Nanobody variants against a Bacillota single-strand binding protein

The starting design was a 117-residue nanobody (VHH) modelled against the β-strands of a Bacillota protein from the single-strand binding protein family.

Target sequence, possibly one domain of the protein: MKLFMISGRIKDIRTRISATQRSFLNMHISSSDGASYEISISYEHVFDNRPLEVGDSVMAKGQIISHESEDASGEVHLSYEFIADHITRY

Starting nanobody: QLQLVESGGGLVQAGGSMRLSCAASGSTSGSLRGWHRQAPGKQRELVAAIQGSLIMFDDSVKGRFTISRDNTKNTVYLQMNSLKVEDTAVYYCARADPEGPYFKYYWGQGTQVTVSS

In silico complex, binder last:
Amino acid sequence: MKLFMISGRIKDIRTRISATQRSFLNMHISSSDGASYEISISYEHVFDNRPLEVGDSVMAKGQIISHESEDASGEVHLSYEFIADHITRY
Amino acid sequence: QLQLVESGGGLVQAGGSMRLSCAASGSTSGSLRGWHRQAPGKQRELVAAIQGSLIMFDDSVKGRFTISRDNTKNTVYLQMNSLKVEDTAVYYCARADPEGPYFKYYWGQGTQVTVSS
Repeated sequence: MKLFMISGRIKDIRTRISATQRSFLNMHISSSDGASYEISISYEHVFDNRPLEVGDSVMAKGQIISHESEDASGEVHLSYEFIADHITRY
Repeated sequence: QLQLVESGGGLVQAGGSMRLSCAASGSTSGSLRGWHRQAPGKQRELVAAIQGSLIMFDDSVKGRFTISRDNTKNTVYLQMNSLKVEDTAVYYCARADPEGPYFKYYWGQGTQVTVSS
């Protein structure tokens, strides 16, 4: 199982509903090098009394789901989904 | 591949420690840097990688391996502690540059790590 940890500031937050009708927060977190990463977290794993907001400093961890796809030219692409099971504001 | 210079590796007893280094030529700002490993008869798999504050790693190395980056030397380090015989593999330094929704990978030549009991 492949794992991740990230810390940074929330750049944007979007709510989405998966094909299985579960509600998620999708967010981009900017790191110290200026790169931005999209993570997803189920609402069931968000345990704060105040909603997460753009500009919050957070640490998130969870698992990585990798996807392999082939484009029209036959080139294989590897992309990652970052599925958090824990997020804290700091 | 010619952009990555690997160092470290060799033979170590189980429970021991080892540090791998990977220096890159040119700018690696924004690159995902790290190691993959390949044991005999197995596919190459991610061990650990770092990009800014993002750390990726295999569950089997959690708490034992630490990846770090020195931007002034354009070098990443893999500190491997509490080594086990199952960590025996060829370790490939990797650089992955983002291209749209995916990464373009560049690989080192590989370095053998052998853990003896």

All structures and outcomes described here were computed, and none was measured. Residues are numbered sequentially along each chain, without an antibody numbering scheme.

The nanobody's CDR2 and adjoining framework lay along the target's N-terminal segment like an extra strand, with I55, F57 and D59 pairing backbone to backbone with target M5, L3 and M1. Between them, binder L54 and M56 rested on a largely aromatic surface, while binder E45 and D58 formed salt bridges with target K2. CDR3 reached target H77 and Y80. Each trial altered the best nanobody so far, called the parent sequence.

1. S53R/L54D/Y102F changed a serine hydrogen-bonded to the backbone of target S7, a leucine nestled among target F4, I6, Y37 and F82, and a tyrosine resting on target H77. Predicted binding was far weaker, and the starting design remained the parent. The variant could not be placed reliably. A carboxylate in a hydrophobic patch is a plausible cause, since burying a charge is costly, though the other substitutions may have contributed.

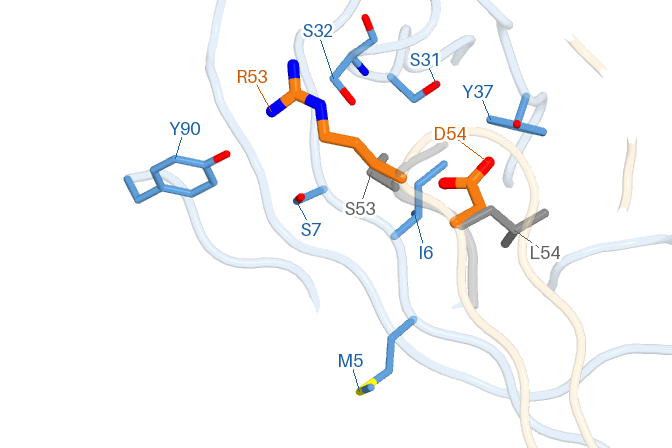
L54D and S53R overlaid on the parent's pose near target I6, S7, S31 and Y37, with old side chains gray, new ones orange and target residues blue. Dashes in these pictures mark polar contacts in a single prediction; the description keeps to bonds found in a majority of the models.

2. Q51R/Y105M replaced a glutamine that touched and hydrogen-bonded to target Y37 and a tyrosine hydrogen-bonded to target Y80. The pair was predicted to stabilize the complex and was carried forward. R51 lay against target Y37 without the earlier hydrogen bonds, and M105 met target L78. Nonpolar contact may have compensated for the lost bonds, but neither substitution can be credited alone.

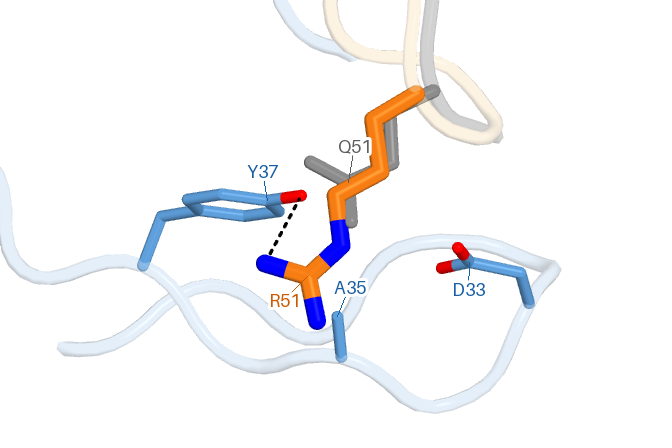
Q51R beside target D33, A35 and Y37.

3. L54S/F57W/F103Y altered the leucine in the hydrophobic patch and two phenylalanines, F57 lying on target L3 and M5 and F103 on target Y80. The result was a large predicted loss, so the parent sequence stood. No dependable binding geometry emerged. Serine probably covered the patch poorly, and the larger rings may also have been hard to accommodate.

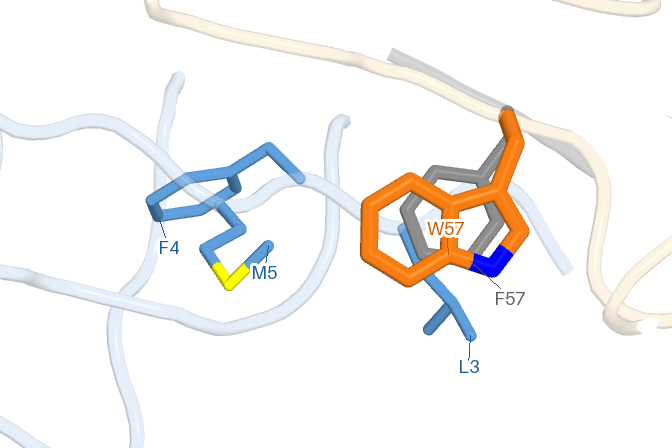
F57W with target L3, F4 and M5.

4. G52K/L54I/Y102L changed a glycine that grazed target S31 and D33, the same leucine, and the tyrosine lying against target H77 and S79. These substitutions were predicted to weaken binding greatly and were dropped. The nanobody's position became uncertain. Isoleucine is hydrophobic like leucine but branches nearer the backbone, so shape may matter at 54. Equally, lysine may have lacked room at 52, or the ring at 102 may have been missed.

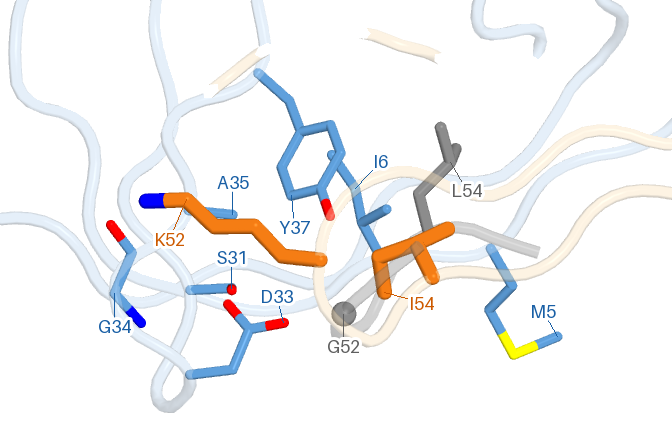
L54I and G52K near target I6, S31, D33 and Y37.

5. I55F/P98R/M105Y replaced an isoleucine paired with the backbone of target M5, a proline without lasting target contact, and the methionine on target L78. Predicted binding was stronger, and this became the parent sequence. F55 kept the backbone pairing, R98 hydrogen-bonded to the backbone of target S36 and leaned on target Y37, and Y105 touched target L78 while bonding to target Y80. Binder R51 traded its packing on target Y37 for a salt bridge with target D33. The added polar contacts may explain the gain, although the substitutions' separate effects are unknown.

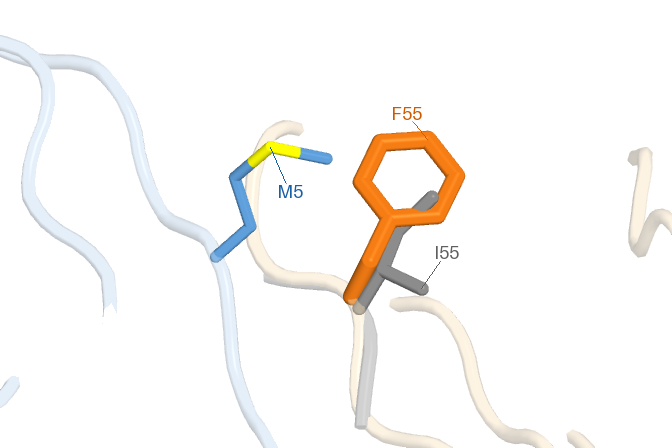
I55F next to target M5.

6. R51K/S53G changed the arginine that engaged target D33 and Y37 and the serine that now hydrogen-bonded with target S7, S31 and S32. This was a predicted loss and was not kept. K51 preserved the salt bridge and the hydrogen bond, whereas G53 only brushed the target. Losing the serine's bonds, perhaps along with glycine's added flexibility, seems the likelier explanation.

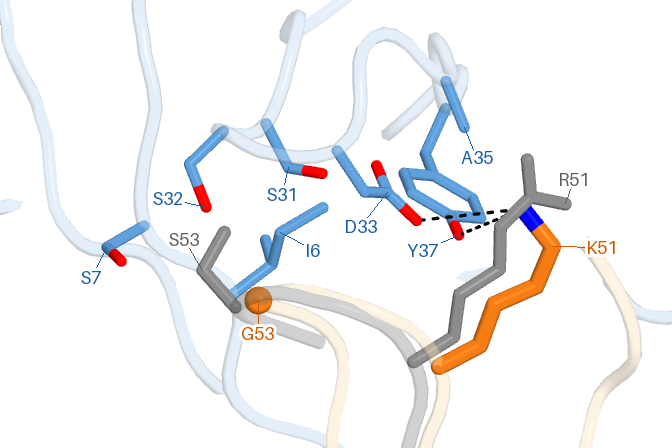
S53G and R51K among target S7, S31, S32, D33 and Y37.

7. F55I/F57L replaced two residues paired with the target backbone at M5 and L3, with F57 also resting against the latter. The pair was predicted to destabilize the complex, leaving the parent unchanged. Both backbone pairings survived, and I55 gained contact with target M5. However, L57 no longer packed against target L3, and binder M56 lost contact with target F82. This suggests that side-chain fit matters even when strand pairing is intact.

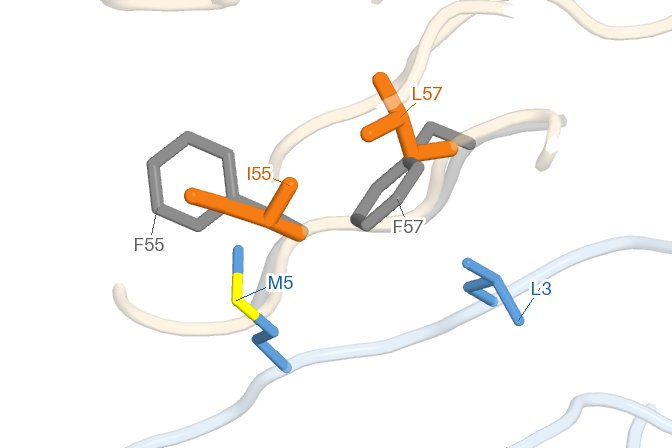
F57L and F55I alongside target L3 and M5.

8. S53Y/R98I/Y102H altered the hydrogen-bonding serine, the arginine at target S36 and Y37, and the tyrosine spanning target H77, L78 and S79. Predicted binding fell sharply, and the variant was set aside. Y53 made a backbone bond to target S7 and lay on target S31, I98 found no consistent partner, and H102 retained only target H77. Binder R51 also left target D33 to pack on target Y37. Thinner contacts in both loops probably added up.

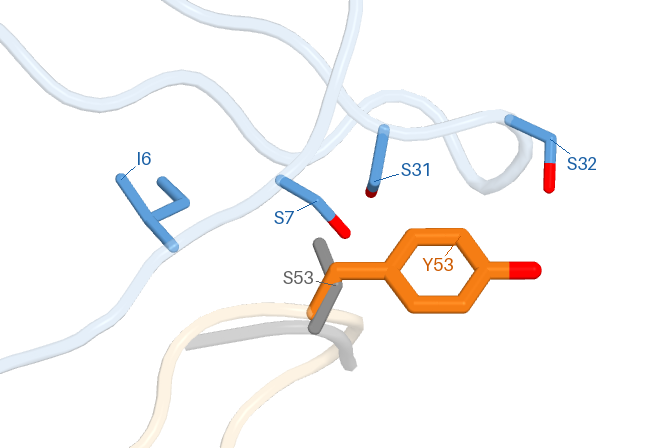
S53Y with target I6, S7, S31 and S32.

9. R51L/L54F/Y102N changed the arginine paired with target D33, the leucine in the hydrophobic patch, and the tyrosine along target H77 to S79. A large predicted loss followed, and the parent was retained. With no trustworthy pose, the cause can only be inferred: leucine cannot form a salt bridge, phenylalanine may crowd the patch, and asparagine offers less packing surface than tyrosine.

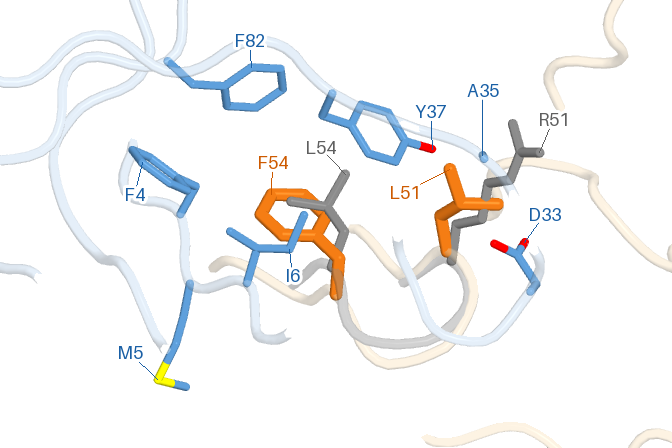
L54F and R51L overlaid on the parent's pose near target F4, I6, D33, Y37 and F82.

10. S53K/L54G/Y105R replaced the serine bonded to target S7, S31 and S32, the neighboring leucine, and the tyrosine touching target L78 and Y80. The combination was predicted to destabilize the complex severely and was discarded. The nanobody had no well-defined placement. Glycine would leave the hydrophobic patch uncovered, and the new positive charges may have suited their surroundings poorly.

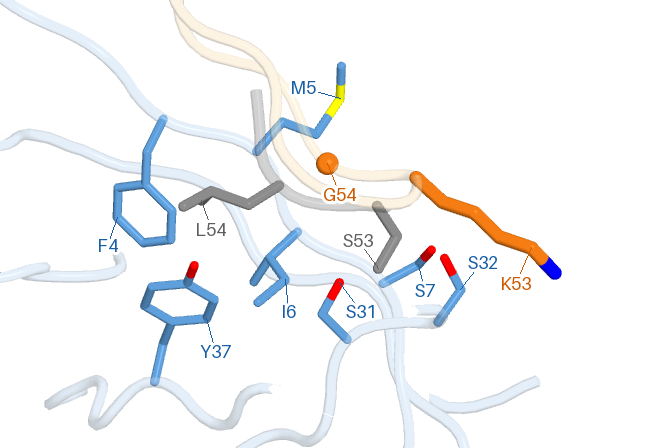
L54G and S53K overlaid on the parent's pose near target F4, I6, S7, S31 and Y37.

11. D58M/R98Y changed the aspartate salt-bridged to target K2 and the arginine at target S36 and Y37. Predicted binding was much weaker, so neither was kept. M58 merely skimmed target M1, and Y98 made no persistent contact. Target K2 also lost its salt bridge to binder E45 and its hydrogen bond to the backbone of binder L46, while binder M56 left target F82. D58 may therefore help hold the lysine in place for its other partners, although the change at 98 could share responsibility.

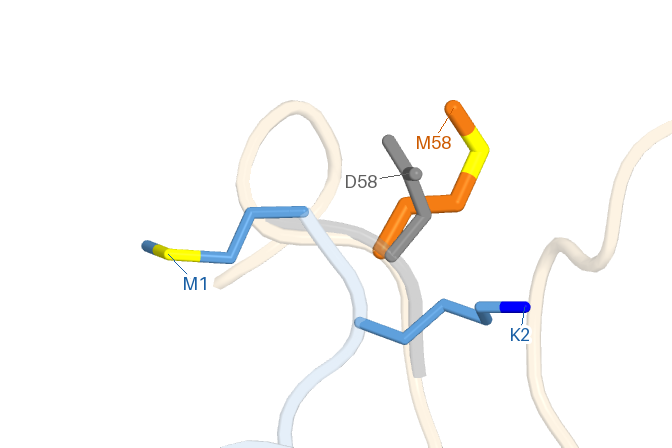
D58M beside target M1 and K2.

12. M56Y/F57Y/F103L altered the methionine seated among target I64, Y80 and F82 and the phenylalanines on target L3 and Y80. This was predicted to weaken binding substantially, and the parent stood. The modelled arrangement was too uncertain to assign contacts. A rigid tyrosine might not fit where flexible methionine did, but either of the other substitutions could also have mattered.

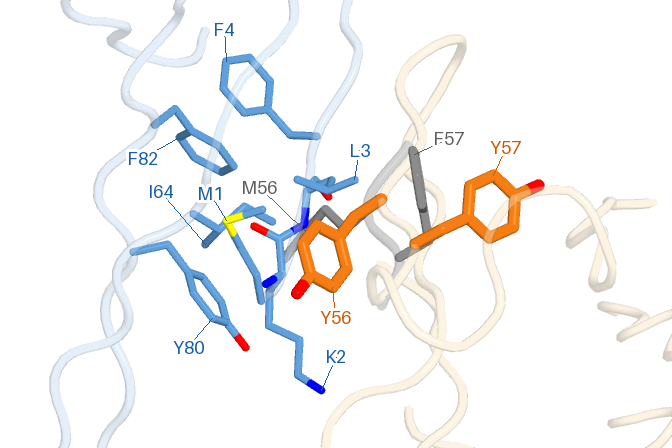
M56Y and F57Y overlaid on the parent's pose near target L3, F4, I64, Y80 and F82.

13. F55I/M56D/Y105W replaced the phenylalanine paired with target M5, the same methionine, and the tyrosine at target L78 and Y80. The variant was rejected as a large predicted loss, and it yielded no convincing pose. Aspartate facing nonpolar side chains is the most obvious suspect, though its effect was not isolated.

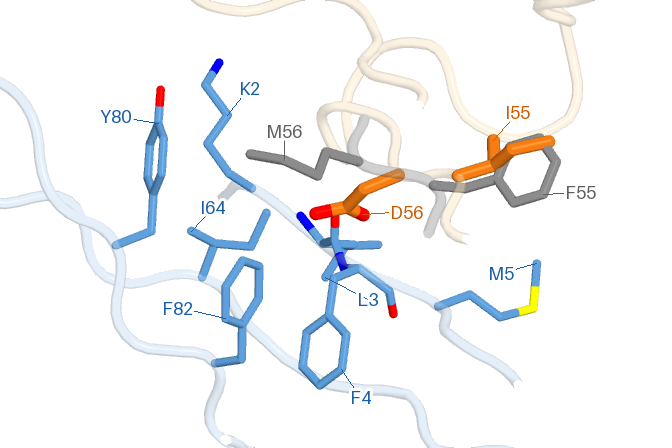
M56D and F55I overlaid on the parent's pose near target M5, I64, Y80 and F82.

14. A96G/Y105M changed an alanine with no regular target contact and the tyrosine that touched target L78 and bonded to target Y80. The pair was predicted to strengthen binding and entered the parent sequence. G96 made no lasting contact either, but M105 paired with the backbone of target V76 and packed against target V76 and L78. Binder K104 now met target E75 and H77, and L32 in CDR1 reached target Y80. Glycine may have let CDR3 settle along this strand, since the earlier M105, in a loop containing A96, had lacked that backbone bond.

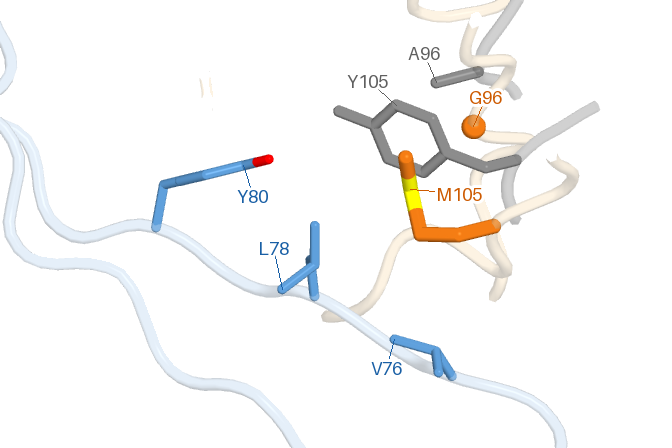
Y105M and A96G with target V76, L78 and Y80.

15. F57Y/Y102N altered the phenylalanine on target L3 and M5 and the tyrosine on target H77 and S79. Predicted binding was far weaker, and the parent was kept. The nanobody shifted, leaving Y57 only glancing target T15 and N102 without a stable partner. Binder L54 lost target I6, and binder K104 lost its salt bridge to target E75. The added hydroxyl at 57, the missing ring at 102, or both may have unsettled the pose.

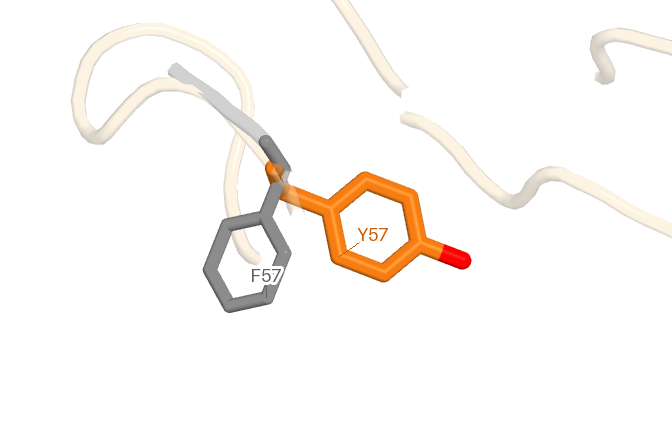
F57Y with the parent overlaid on the variant's pose and no target residue near enough to draw.

16. S53I/K104M replaced the serine bonded to the backbone of target S7 and the lysine that touched target H77 and salt-bridged to target E75. The predicted loss was large, and neither substitution was retained. No reliable complex was obtained. Neither nonpolar side chain could reproduce its predecessor's polar interaction, which may account for the result.

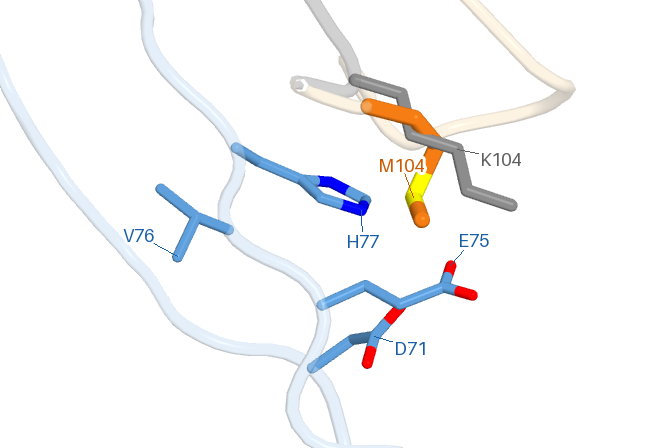
K104M overlaid on the parent's pose near target D71, E75, V76 and H77.

The best design overall came from trial 14. It differed from the start by Q51R/I55F/A96G/P98R/Y105M, with much stronger predicted binding and a confidently modelled interface.

Final nanobody: QLQLVESGGGLVQAGGSMRLSCAASGSTSGSLRGWHRQAPGKQRELVAAIRGSLFMFDDSVKGRFTISRDNTKNTVYLQMNSLKVEDTAVYYCARGDREGPYFKMYWGQGTQVTVSS

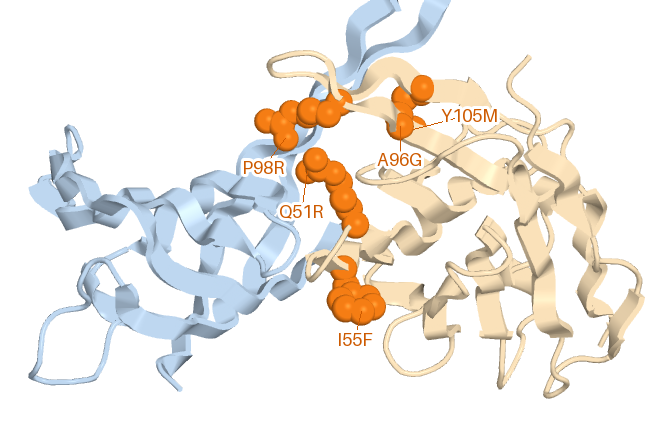
The final complex, with the target pale blue, the nanobody pale orange and side chains that differ from the start as orange spheres.

The predictions favor a binder that pairs its backbone with two stretches of this target: binder 55, 57 and 59 with target M5, L3 and M1, and binder 103 and 105 with target L78 and V76. Around these, they favor well-fitted hydrophobic side chains, namely leucine at 54, methionine at 56, phenylalanine at 57 and 103, and the tyrosine ring at 102. The favored polar partners are binder E45 and D58 for target K2, binder K104 for target E75, and a small hydrogen-bonding serine at 53 for the backbone of target S7.

Other binder positions appeared to depend on context. Methionine and tyrosine at 105 each featured in predicted gains, with methionine alongside G96 in the best design. R51 ended on target Y37, while R98 was not among the final interface contacts.

The predictions argue against charge or altered shape at binder 54 and 56, glycine or bulky residues at 53, replacing the rings at 57, 102 and 103, and removing the charges at 58 and 104. Because every trial combined substitutions, these preferences are inferred from patterns across variants and remain unproven for any single residue.